# A nanobody against an actinomycete acyl carrier protein

The target was an acyl carrier protein from Actinomycetes, one of the small helical proteins that ferry growing acyl chains between enzymes. The site was mostly helical, with some adjoining loop, and mixed hydrophobic side chains with histidines, small polar residues and charged groups.

Target sequence: MSSTEEIIAEVRQVVAQHAHLARDAGSLAESDSLYAAGMTSHASVNVMLGVEDAFDLEFPEQMLTKETFESLESIAAAVRTLEEQQ

Starting nanobody: QVQLVESGGGLVQAGGSLRLSCAASGFTVSDEAMRWYRQAPGKEREWVAAILADRDTTYYADSVKGRFTISRDNAKNTVYLQMNSLKPEDTAVYYCNVIMGDGGEPFNLYWGQGTQVTVSA

In silico complex, binder last:
């Protein structure tokens, strides 16, 4: 089970790789909106799939929402929830 | 009208190979993340493989790594699943899926009708 800090660090890496933001992912606060920072709906799908691969998990359809993928923090919370349901 | 049509399923002996095709219309396959799922009798549908629009990154379920390969042919607007070293456990209906990030609603899922793969011992 990963700490929240470890989860956010990995999510930041996935976002850096796939979100195509106009700014460096290292500059994001955990609660910053990724969509406001330039992540498109298309890019959010790639971020979702990258997170599934990084954490070896599958998001249930009810978690596949814009709200879930709004920020590093919201993604990490969803990952933590899924890891705790083991 | 987004439409996905799978083909290429059939009966094959264990150890054999099949290539599944997913012909797409209503969108361009190179622009979207495309996935293969499968559903065995009495089981939940499970993810098999994905190919992302972003640099054609591919991901695979652990159960198929090294045996299955997802690819696309943009000229034919078609995604493939090459299945090698098939096992009876791979018997399932295989579904093609696209996740489209349209407008203000990300994660719009579209499914094909499926193609049956049966692997005999």
């Amino acid at each position: 089970m990963s700490s929240t800090e470890e989860i956010i660090a990995e999510v930041r890496q996935v976002v850096a790789q796939h979100a195509h933001l106009a700014r460096d992912a290292g500059s994001l606060a955990e609660s910053d909106s990724l969509y406001a920072a330039g992540m498109t709906s298309h890019a959010s799908v790639n971020v979702m799939l990258g997170v599934e691969d990084a954490f070896d998990l599958e998001f249930p359809e009810q978690m596949l929402t814009k709200e879930t993928f709004e920020s590093l923090e919201s993604i990490a919370a969803a990952v933590r929830t899924l890891e705790e349901q083991q | 009208q987004v439409q996905l049509v799978e083909s290429g399923g059939g009966l094959v002996q264990a150890g054999g190979s099949l290539r599944l095709s997913c012909a797409a219309s209503g969108f361009t396959v190179s622009d979207e993340a495309m996935r293969w799922y499968r559903q065995a009798p009495g089981k939940e549908r499970e993810w098999v493989a994905a190919i992302l629009a972003d640099r054609d990154t591919t991901y695979y379920a652990d159960s198929v790594k090294g045996r299955f390969t997802i690819s696309r042919d943009n000229a034919k607007n078609t995604v493939y699943l090459q299945m090698n070293s098939l096992k009876p456990e791979d018997t399932a209906v295989y579904y093609c899926n696209v996740i489209m990030g349209d407008g203000g609603e990300p994660f719009n899922l579209y499914w094909g009708q499926g193609t049956q793969v049966t692997v005999s011992a």

Residues are numbered sequentially along each chain, not by an antibody scheme. Nothing here was measured: the structures were predicted, and every effect on binding was judged from how the predicting model rated the interface.

At the start, the nanobody's CDR3 laid Phe107 against target Ser44, Val45, Met48, Leu64, Thr65 and Phe69, with its Ile99, Pro106 and Leu109 making smaller contacts. CDR2 met target His20, Asn46, Leu49 and Asp53. Glu32 in CDR1 hydrogen-bonded to target His42, and framework Tyr37 to target Glu58. Each design was made from the best one so far, the parent sequence, and compared with it. All mutations were in the nanobody.

## CDR2 and CDR3 along the target helix

Ile99→Lys ranked worse than the starting sequence. In CDR3, the isoleucine had rested against target Val45, and with lysine the model could not place the nanobody reliably. A charge beside that hydrophobic side chain was probably costly to desolvate.

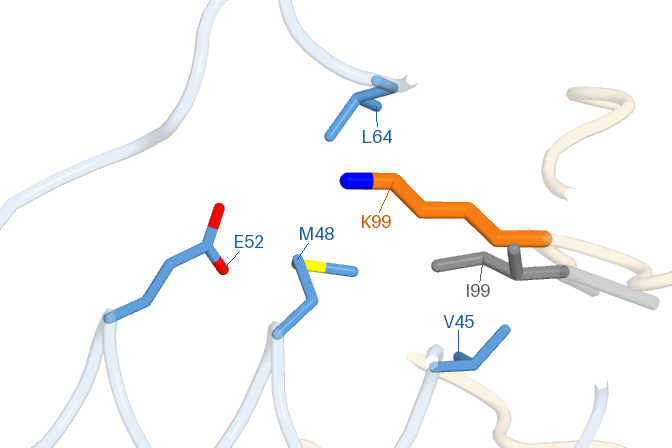
Ile99→Lys near target Val45, Met48, Glu52 and Leu64, with the old side chain in gray, the new one in orange and target residues in blue. In every panel, a dashed line is a polar contact in that particular model; the text follows the consensus of the predictions, so the two can differ.

Leu52→Thr, in CDR2, left predicted affinity about the same. Leucine had touched target Asn46 and Leu49, whereas the shorter threonine kept only the latter. The nanobody's Asp54 came against target Asn46 instead, which may have made up the difference. The mutation was not kept.

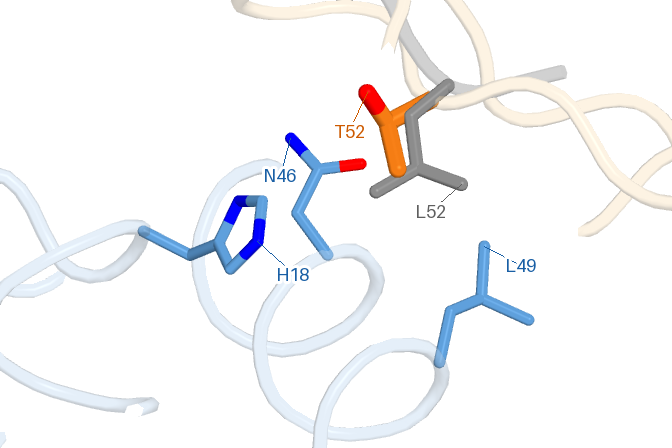
Leu52→Thr beside target His18, Asn46 and Leu49.

The calculation was indifferent to Gly104→Leu in CDR3, and glycine stayed. Either residue only grazed target Lys66, so the added hydrophobic bulk apparently found nothing to bury itself against.

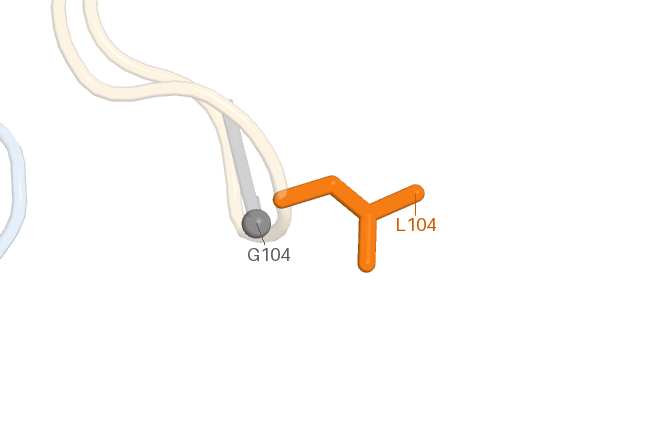
Gly104→Leu, with no target residue near enough to be drawn.

Gly103→Ser + Phe107→Leu, both in CDR3, was disfavored. The glycine backbone had hydrogen-bonded to target Ser41, and the phenylalanine had covered the hydrophobic patch formed by target Val45, Met48, Leu64 and Phe69. The mutant had no dependable binding geometry. Leucine may have been too small for the patch, or serine may have restricted a turn that needed glycine's flexibility.

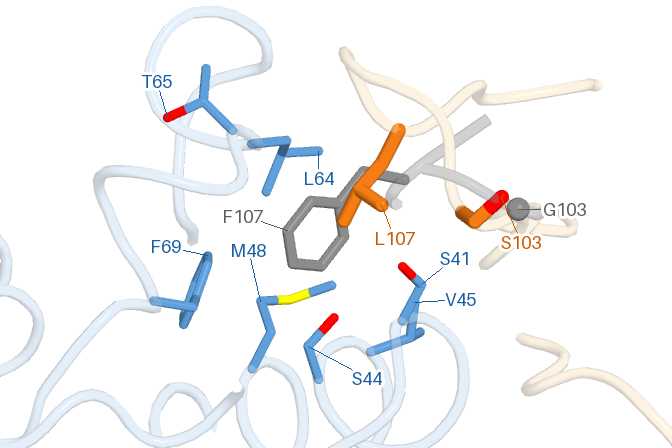
Gly103→Ser + Phe107→Leu among target residues including Ser41, Val45, Met48, Leu64 and Phe69.

With Tyr59→His + Phe107→Asn, the nanobody was less likely to bind, by the model. Tyr59 of CDR2 had lain across target Leu49 and Asp53, and no well-defined complex emerged once both rings were replaced. A small polar amide is a poor match for the hydrophobic patch, although the histidine could have contributed too.

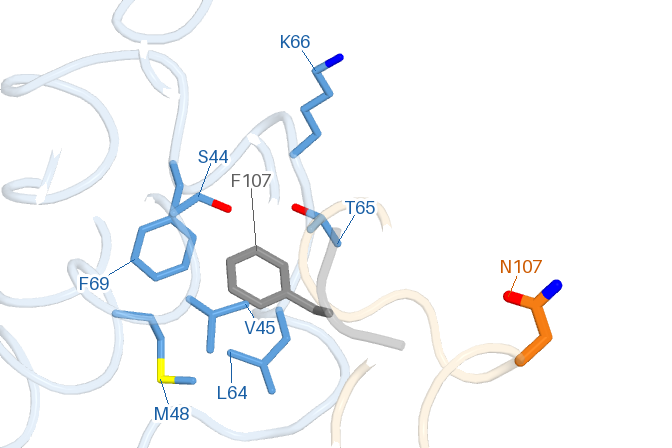
Phe107→Asn, with the variant laid onto the parent's pose near target Val45, Met48, Leu64 and Phe69.

Tyr59→Leu ranked level with the parent sequence and was not carried forward. Leucine gave up target Leu49 and only brushed target Asp53, while the hydrogen bond to target His42 passed from the nanobody's Glu32 to its Asp31 backbone. The tyrosine ring therefore seemed dispensable in this background.

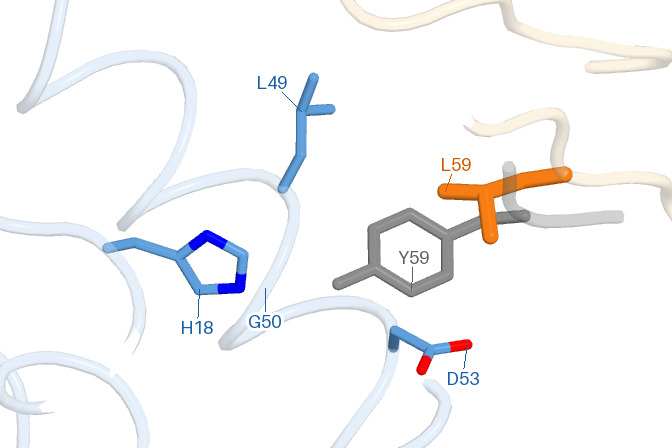
Tyr59→Leu opposite target His18, Leu49, Gly50 and Asp53.

Predicted affinity was lower for Leu52→Trp + Phe107→Leu. This design put a bulky ring where leucine had met target Asn46 and Leu49, and took the ring off the hydrophobic patch. The model settled on no convincing arrangement. Every design lacking Phe107 had now behaved this way, which pointed to that residue, but each had carried a second mutation.

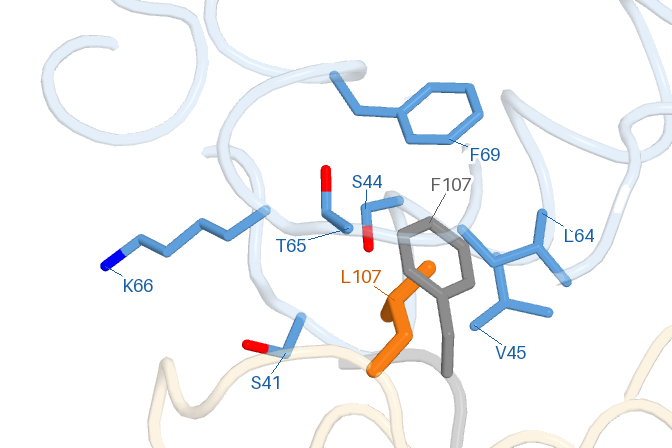
Phe107→Leu with target Ser44, Val45, Leu64, Thr65 and Phe69 around it.

## Around target His42 and Asn46

Ala53→Ser, in CDR2, ranked better and became the parent sequence. Alanine had made only glancing contact with target Asn46, but serine hydrogen-bonded to it through both backbone and side chain. An asparagine amide can donate and accept hydrogen bonds, and a small hydroxyl probably suited it by supplying a partner with little added bulk.

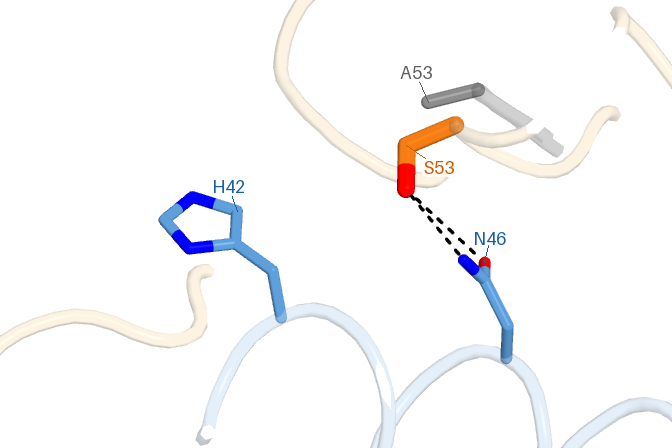
Ala53→Ser next to target His42 and Asn46.

The calculation disfavored Ser53→Tyr + Ile99→Leu + Glu105→Asn. Tyrosine leaned on target His42 and Asn46 and bonded to the backbone of target His42 and Ala43. It lost serine's hydrogen bonds to target Asn46, though the nanobody's Asp54 picked one up. In CDR3, Leu99 kept target Val45 and traded target Leu49 for Met48, while Asn105 lost a faint contact with target Lys66. The missing serine bonds were a plausible cause, but the mutations could not be separated.

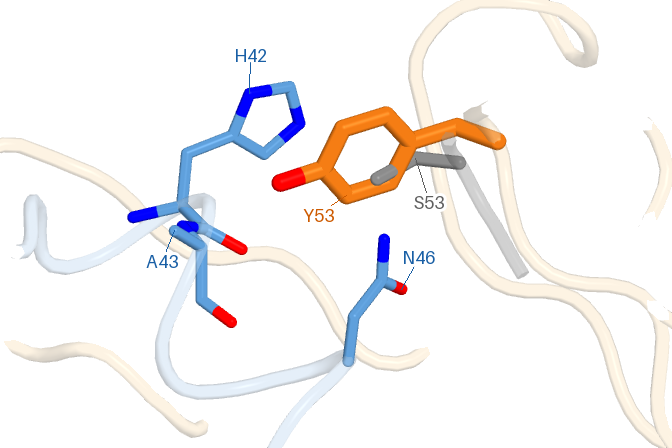
Ser53→Tyr alongside target His42, Ala43 and Asn46.

## The hydrophobic patch and the target's Leu64–Lys66 stretch

Glu32→Asn + Pro106→Tyr gave higher predicted affinity, and both mutations joined Ser53 in the parent sequence. In CDR1, Asn32 only skimmed target His42, to which glutamate had hydrogen-bonded. In CDR3, proline had touched target Ser41 and Lys66, whereas tyrosine lay against target Thr65. New hydrogen bonds joined the main chains, from nanobody Glu105 to target Lys66 and from nanobody Phe107 to target Leu64. Removing the rigid proline may have let the loop pair with the target like a short strand, although neither mutation was tested alone.

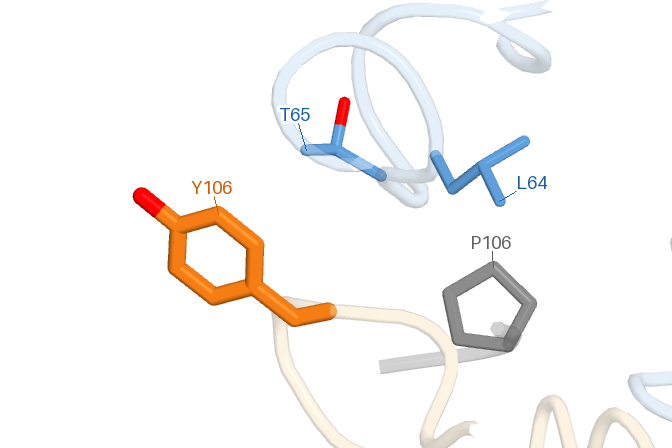
Pro106→Tyr by target Leu64 and Thr65, with the old binder laid onto the new pose.

Phe107→Pro + Leu109→Phe ranked far worse. Proline left the hydrophobic patch, keeping only a marginal contact with target Leu64, and the main-chain bonds to target Leu64 and Lys66 disappeared. Phe109 still met target Leu64 but no longer target Glu61. Proline has neither a broad side chain nor a backbone NH, which made it the likelier culprit.

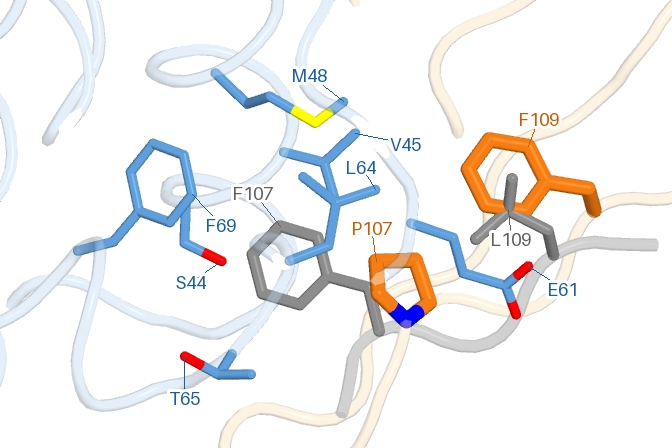
Phe107→Pro + Leu109→Phe facing target Val45, Met48, Glu61, Leu64 and Phe69.

By the model, Phe107→Trp made binding more likely, and it was carried forward. Tryptophan touched the same target residues as phenylalanine (Ser44, Val45, Met48, Leu64, Thr65 and Phe69) and preserved the main-chain bond to target Leu64. The contacts alone did not explain the gain, but the larger indole may have filled the same surface more completely.

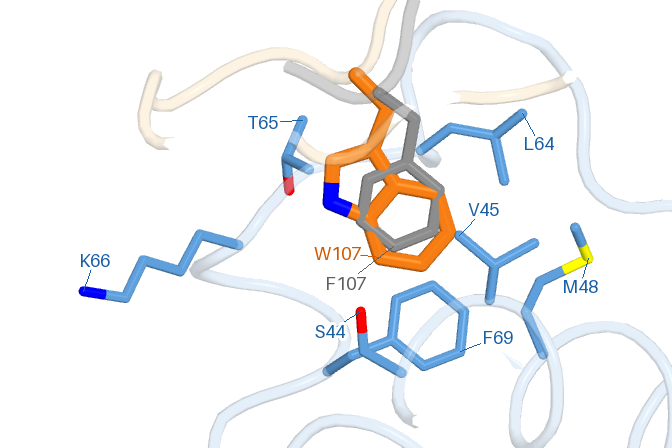
Phe107→Trp amid target Ser44, Val45, Met48, Leu64, Thr65 and Phe69.

Asp102→Gly + Gly103→Asp + Gly104→Ser was favored by the calculation and became the parent sequence. This part of CDR3 had been almost out of contact. Now the Gly102 backbone hydrogen-bonded to target Tyr35, Ser41 and Ser44, Asp103 rested against target Tyr35 and Ser41, and Ser104 added main-chain pairing with target Lys66. A glycine at 102 perhaps let the backbone approach the target's cluster of hydroxyls, but the gain belonged to the mutations as a set.

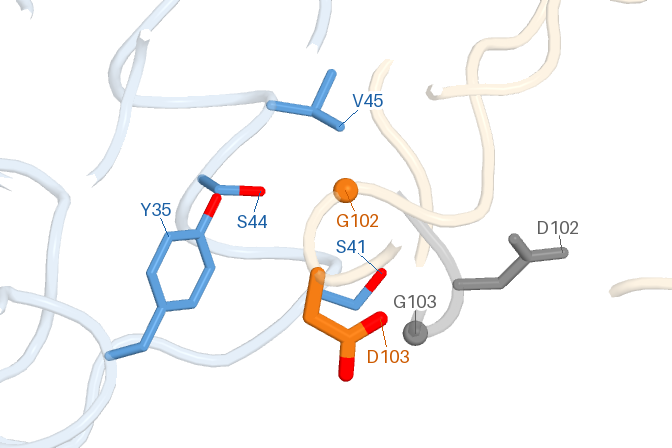
Asp102→Gly + Gly103→Asp near target Tyr35, Ser41, Ser44 and Val45, with the old binder laid onto the new pose.

The reversion Trp107→Phe lowered predicted affinity. Contacts at the patch were unchanged, but Gly102 lost its bonds to target Tyr35 and Ser41, and Asn32 lost a bond it had by then formed with target His42. The nanobody's Tyr59 gained one to target His18. Tryptophan had thus outranked phenylalanine in two backgrounds, here possibly by also helping to seat the neighboring loop.

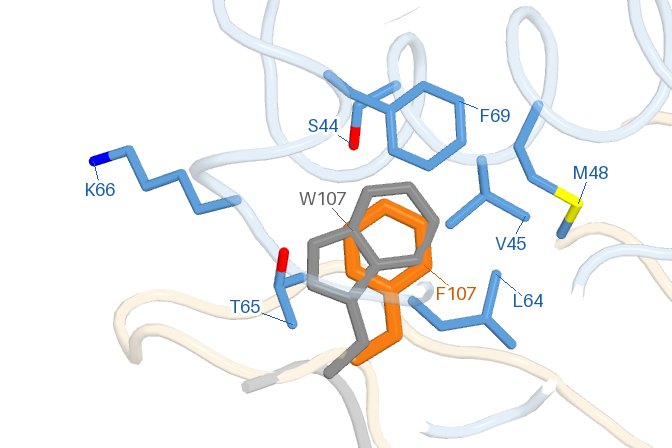
Trp107→Phe against target Val45, Met48, Leu64 and Phe69.

Arg35→Tyr + Glu105→Gln was strongly disfavored. Position 35 in CDR1 touched target Leu49 before and after, Gln105 kept the main-chain bond to target Lys66, and the nanobody's Ala50 gained contact with target Leu49. None of this accounted for the drop. Each mutation removed a charge, near target Glu52 and Lys66 respectively, so lost electrostatic attraction was one possibility.

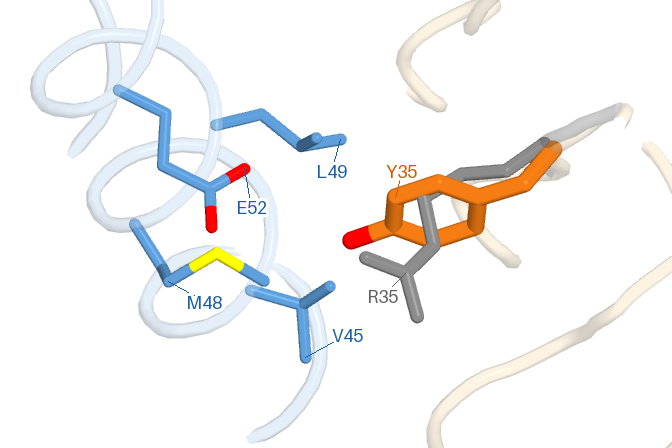
Arg35→Tyr in the vicinity of target Val45, Met48, Leu49 and Glu52.

Trp107→Ile produced a much lower predicted affinity. Isoleucine retained the main-chain bond and reached target Leu64 and Phe69, but lost target Ser44, Val45, Met48 and Thr65. The surrounding hydrogen bonds shifted as they had with phenylalanine, and a new contact between Ile99 and target Met48 did not compensate. Hydrophobicity alone was evidently insufficient, and the position seemed to need a ring wide enough to span helix and loop.

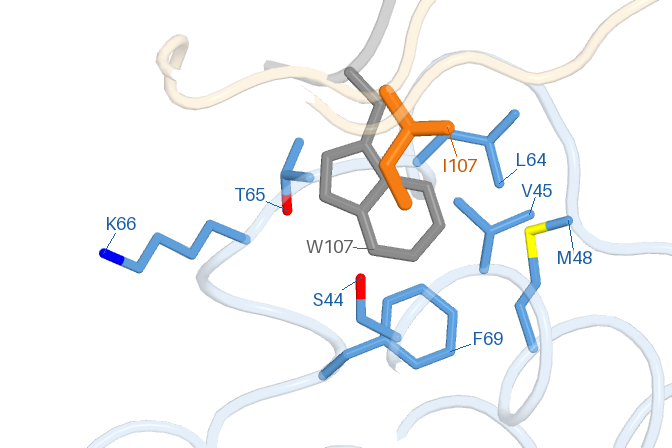
Trp107→Ile with target Ser44, Val45, Met48, Leu64, Thr65 and Phe69.

## The polar rim

Tyr59→Asn + Gly101→Gln ranked worse. Asn59 kept target Asp53 but lost target Leu49 and Gly50. In CDR3, Gly101 had scarcely reached target Ser41, while glutamine bonded to target Tyr35 and Ser44 and pressed against target Tyr35, Ser41 and Lys66. The nanobody's Glu105 also gained contacts along target Thr65 to Glu67. However, Gly102 lost its backbone bonds to the target hydroxyls. The glutamine may have displaced a better arrangement, though the loss at position 59 could also have mattered.

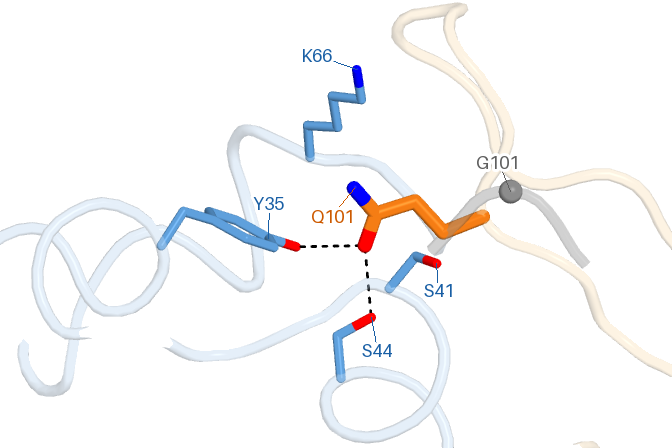
Gly101→Gln close to target Tyr35, Ser41, Ser44 and Lys66.

The model judged Ser53→Arg far less likely to bind. The serine's hydrogen bonds to target Asn46 vanished, and arginine made only fleeting contact with that residue and target His42. Together with the alanine and tyrosine designs, this suggested a position that rewarded a short, well-placed hydroxyl.

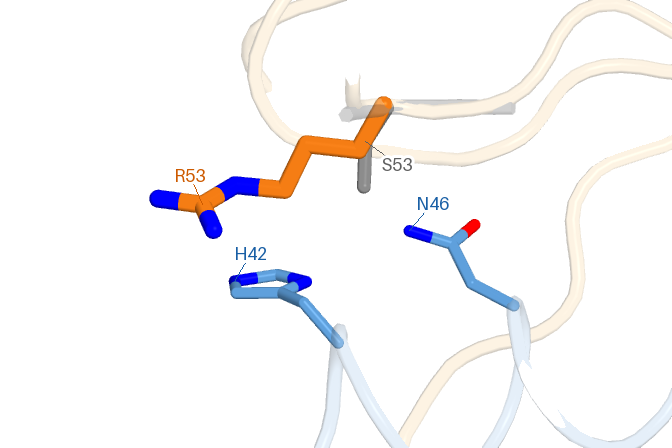
Ser53→Arg beside target His42 and Asn46.

For Leu109→Arg, in CDR3, predicted affinity fell. Arginine kept leucine's contacts with target Glu61 and Leu64 and added a salt bridge to the glutamate. Elsewhere, the nanobody's Arg35 formed a salt bridge with target Glu52, and its Tyr59 came off target Leu49. The contacts gave no clear reason for the decline, but exposed salt bridges often yield little after desolvation, and leucine may have been the better neighbor for target Leu64.

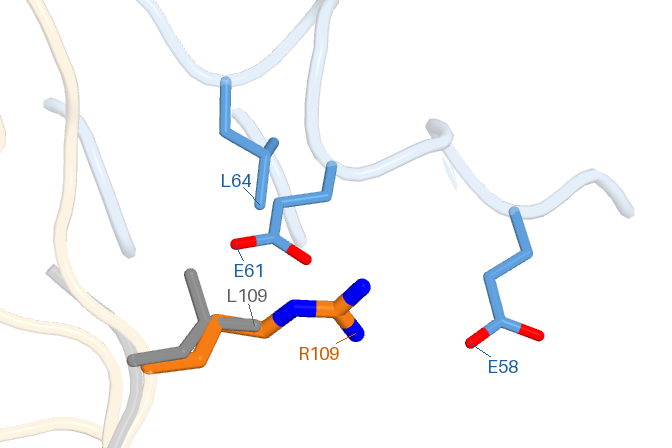
Leu109→Arg near target Glu58, Glu61 and Leu64.

## The interface as a whole

The best design carried Glu32→Asn + Ala53→Ser + Asp102→Gly + Gly103→Asp + Gly104→Ser + Pro106→Tyr + Phe107→Trp. It ranked far better than the start, and its interface was predicted with confidence.

Final nanobody: QVQLVESGGGLVQAGGSLRLSCAASGFTVSDNAMRWYRQAPGKEREWVAAILSDRDTTYYADSVKGRFTISRDNAKNTVYLQMNSLKPEDTAVYYCNVIMGGDSEYWNLYWGQGTQVTVSA

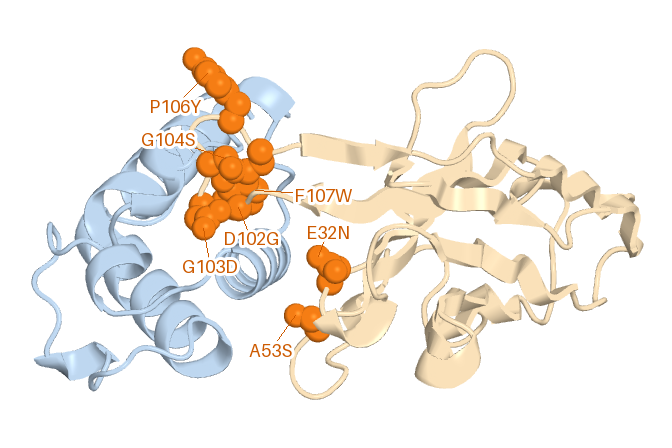
The whole final complex, with the target in pale blue, the binder in pale orange and side chains that differ from the start as orange spheres.

Above all, the predictions favored a broad aromatic at nanobody position 107 over target Val45, Met48, Leu64 and Phe69, with tryptophan ahead of phenylalanine and far ahead of isoleucine. They favored a CDR3 whose backbone paired with target Leu64 and Lys66 and bonded to target Tyr35, Ser41 and Ser44, as it did with Tyr106 and the Gly102–Asp103–Ser104 segment. In CDR2, they favored a small serine at 53 facing target Asn46. Aliphatic residues suited nanobody positions 99 and 109, while threonine at 52 and leucine at 59 or 104 were tolerated in the starting background.

The changes to avoid, by these predictions, were a smaller residue at 107, a bulky one at 53, a positive charge at 99 or 109, and the joint replacement of the nanobody's Arg35 and Glu105. New hydrogen bonds or salt bridges were no guarantee of a better rank when established contacts were lost along the way.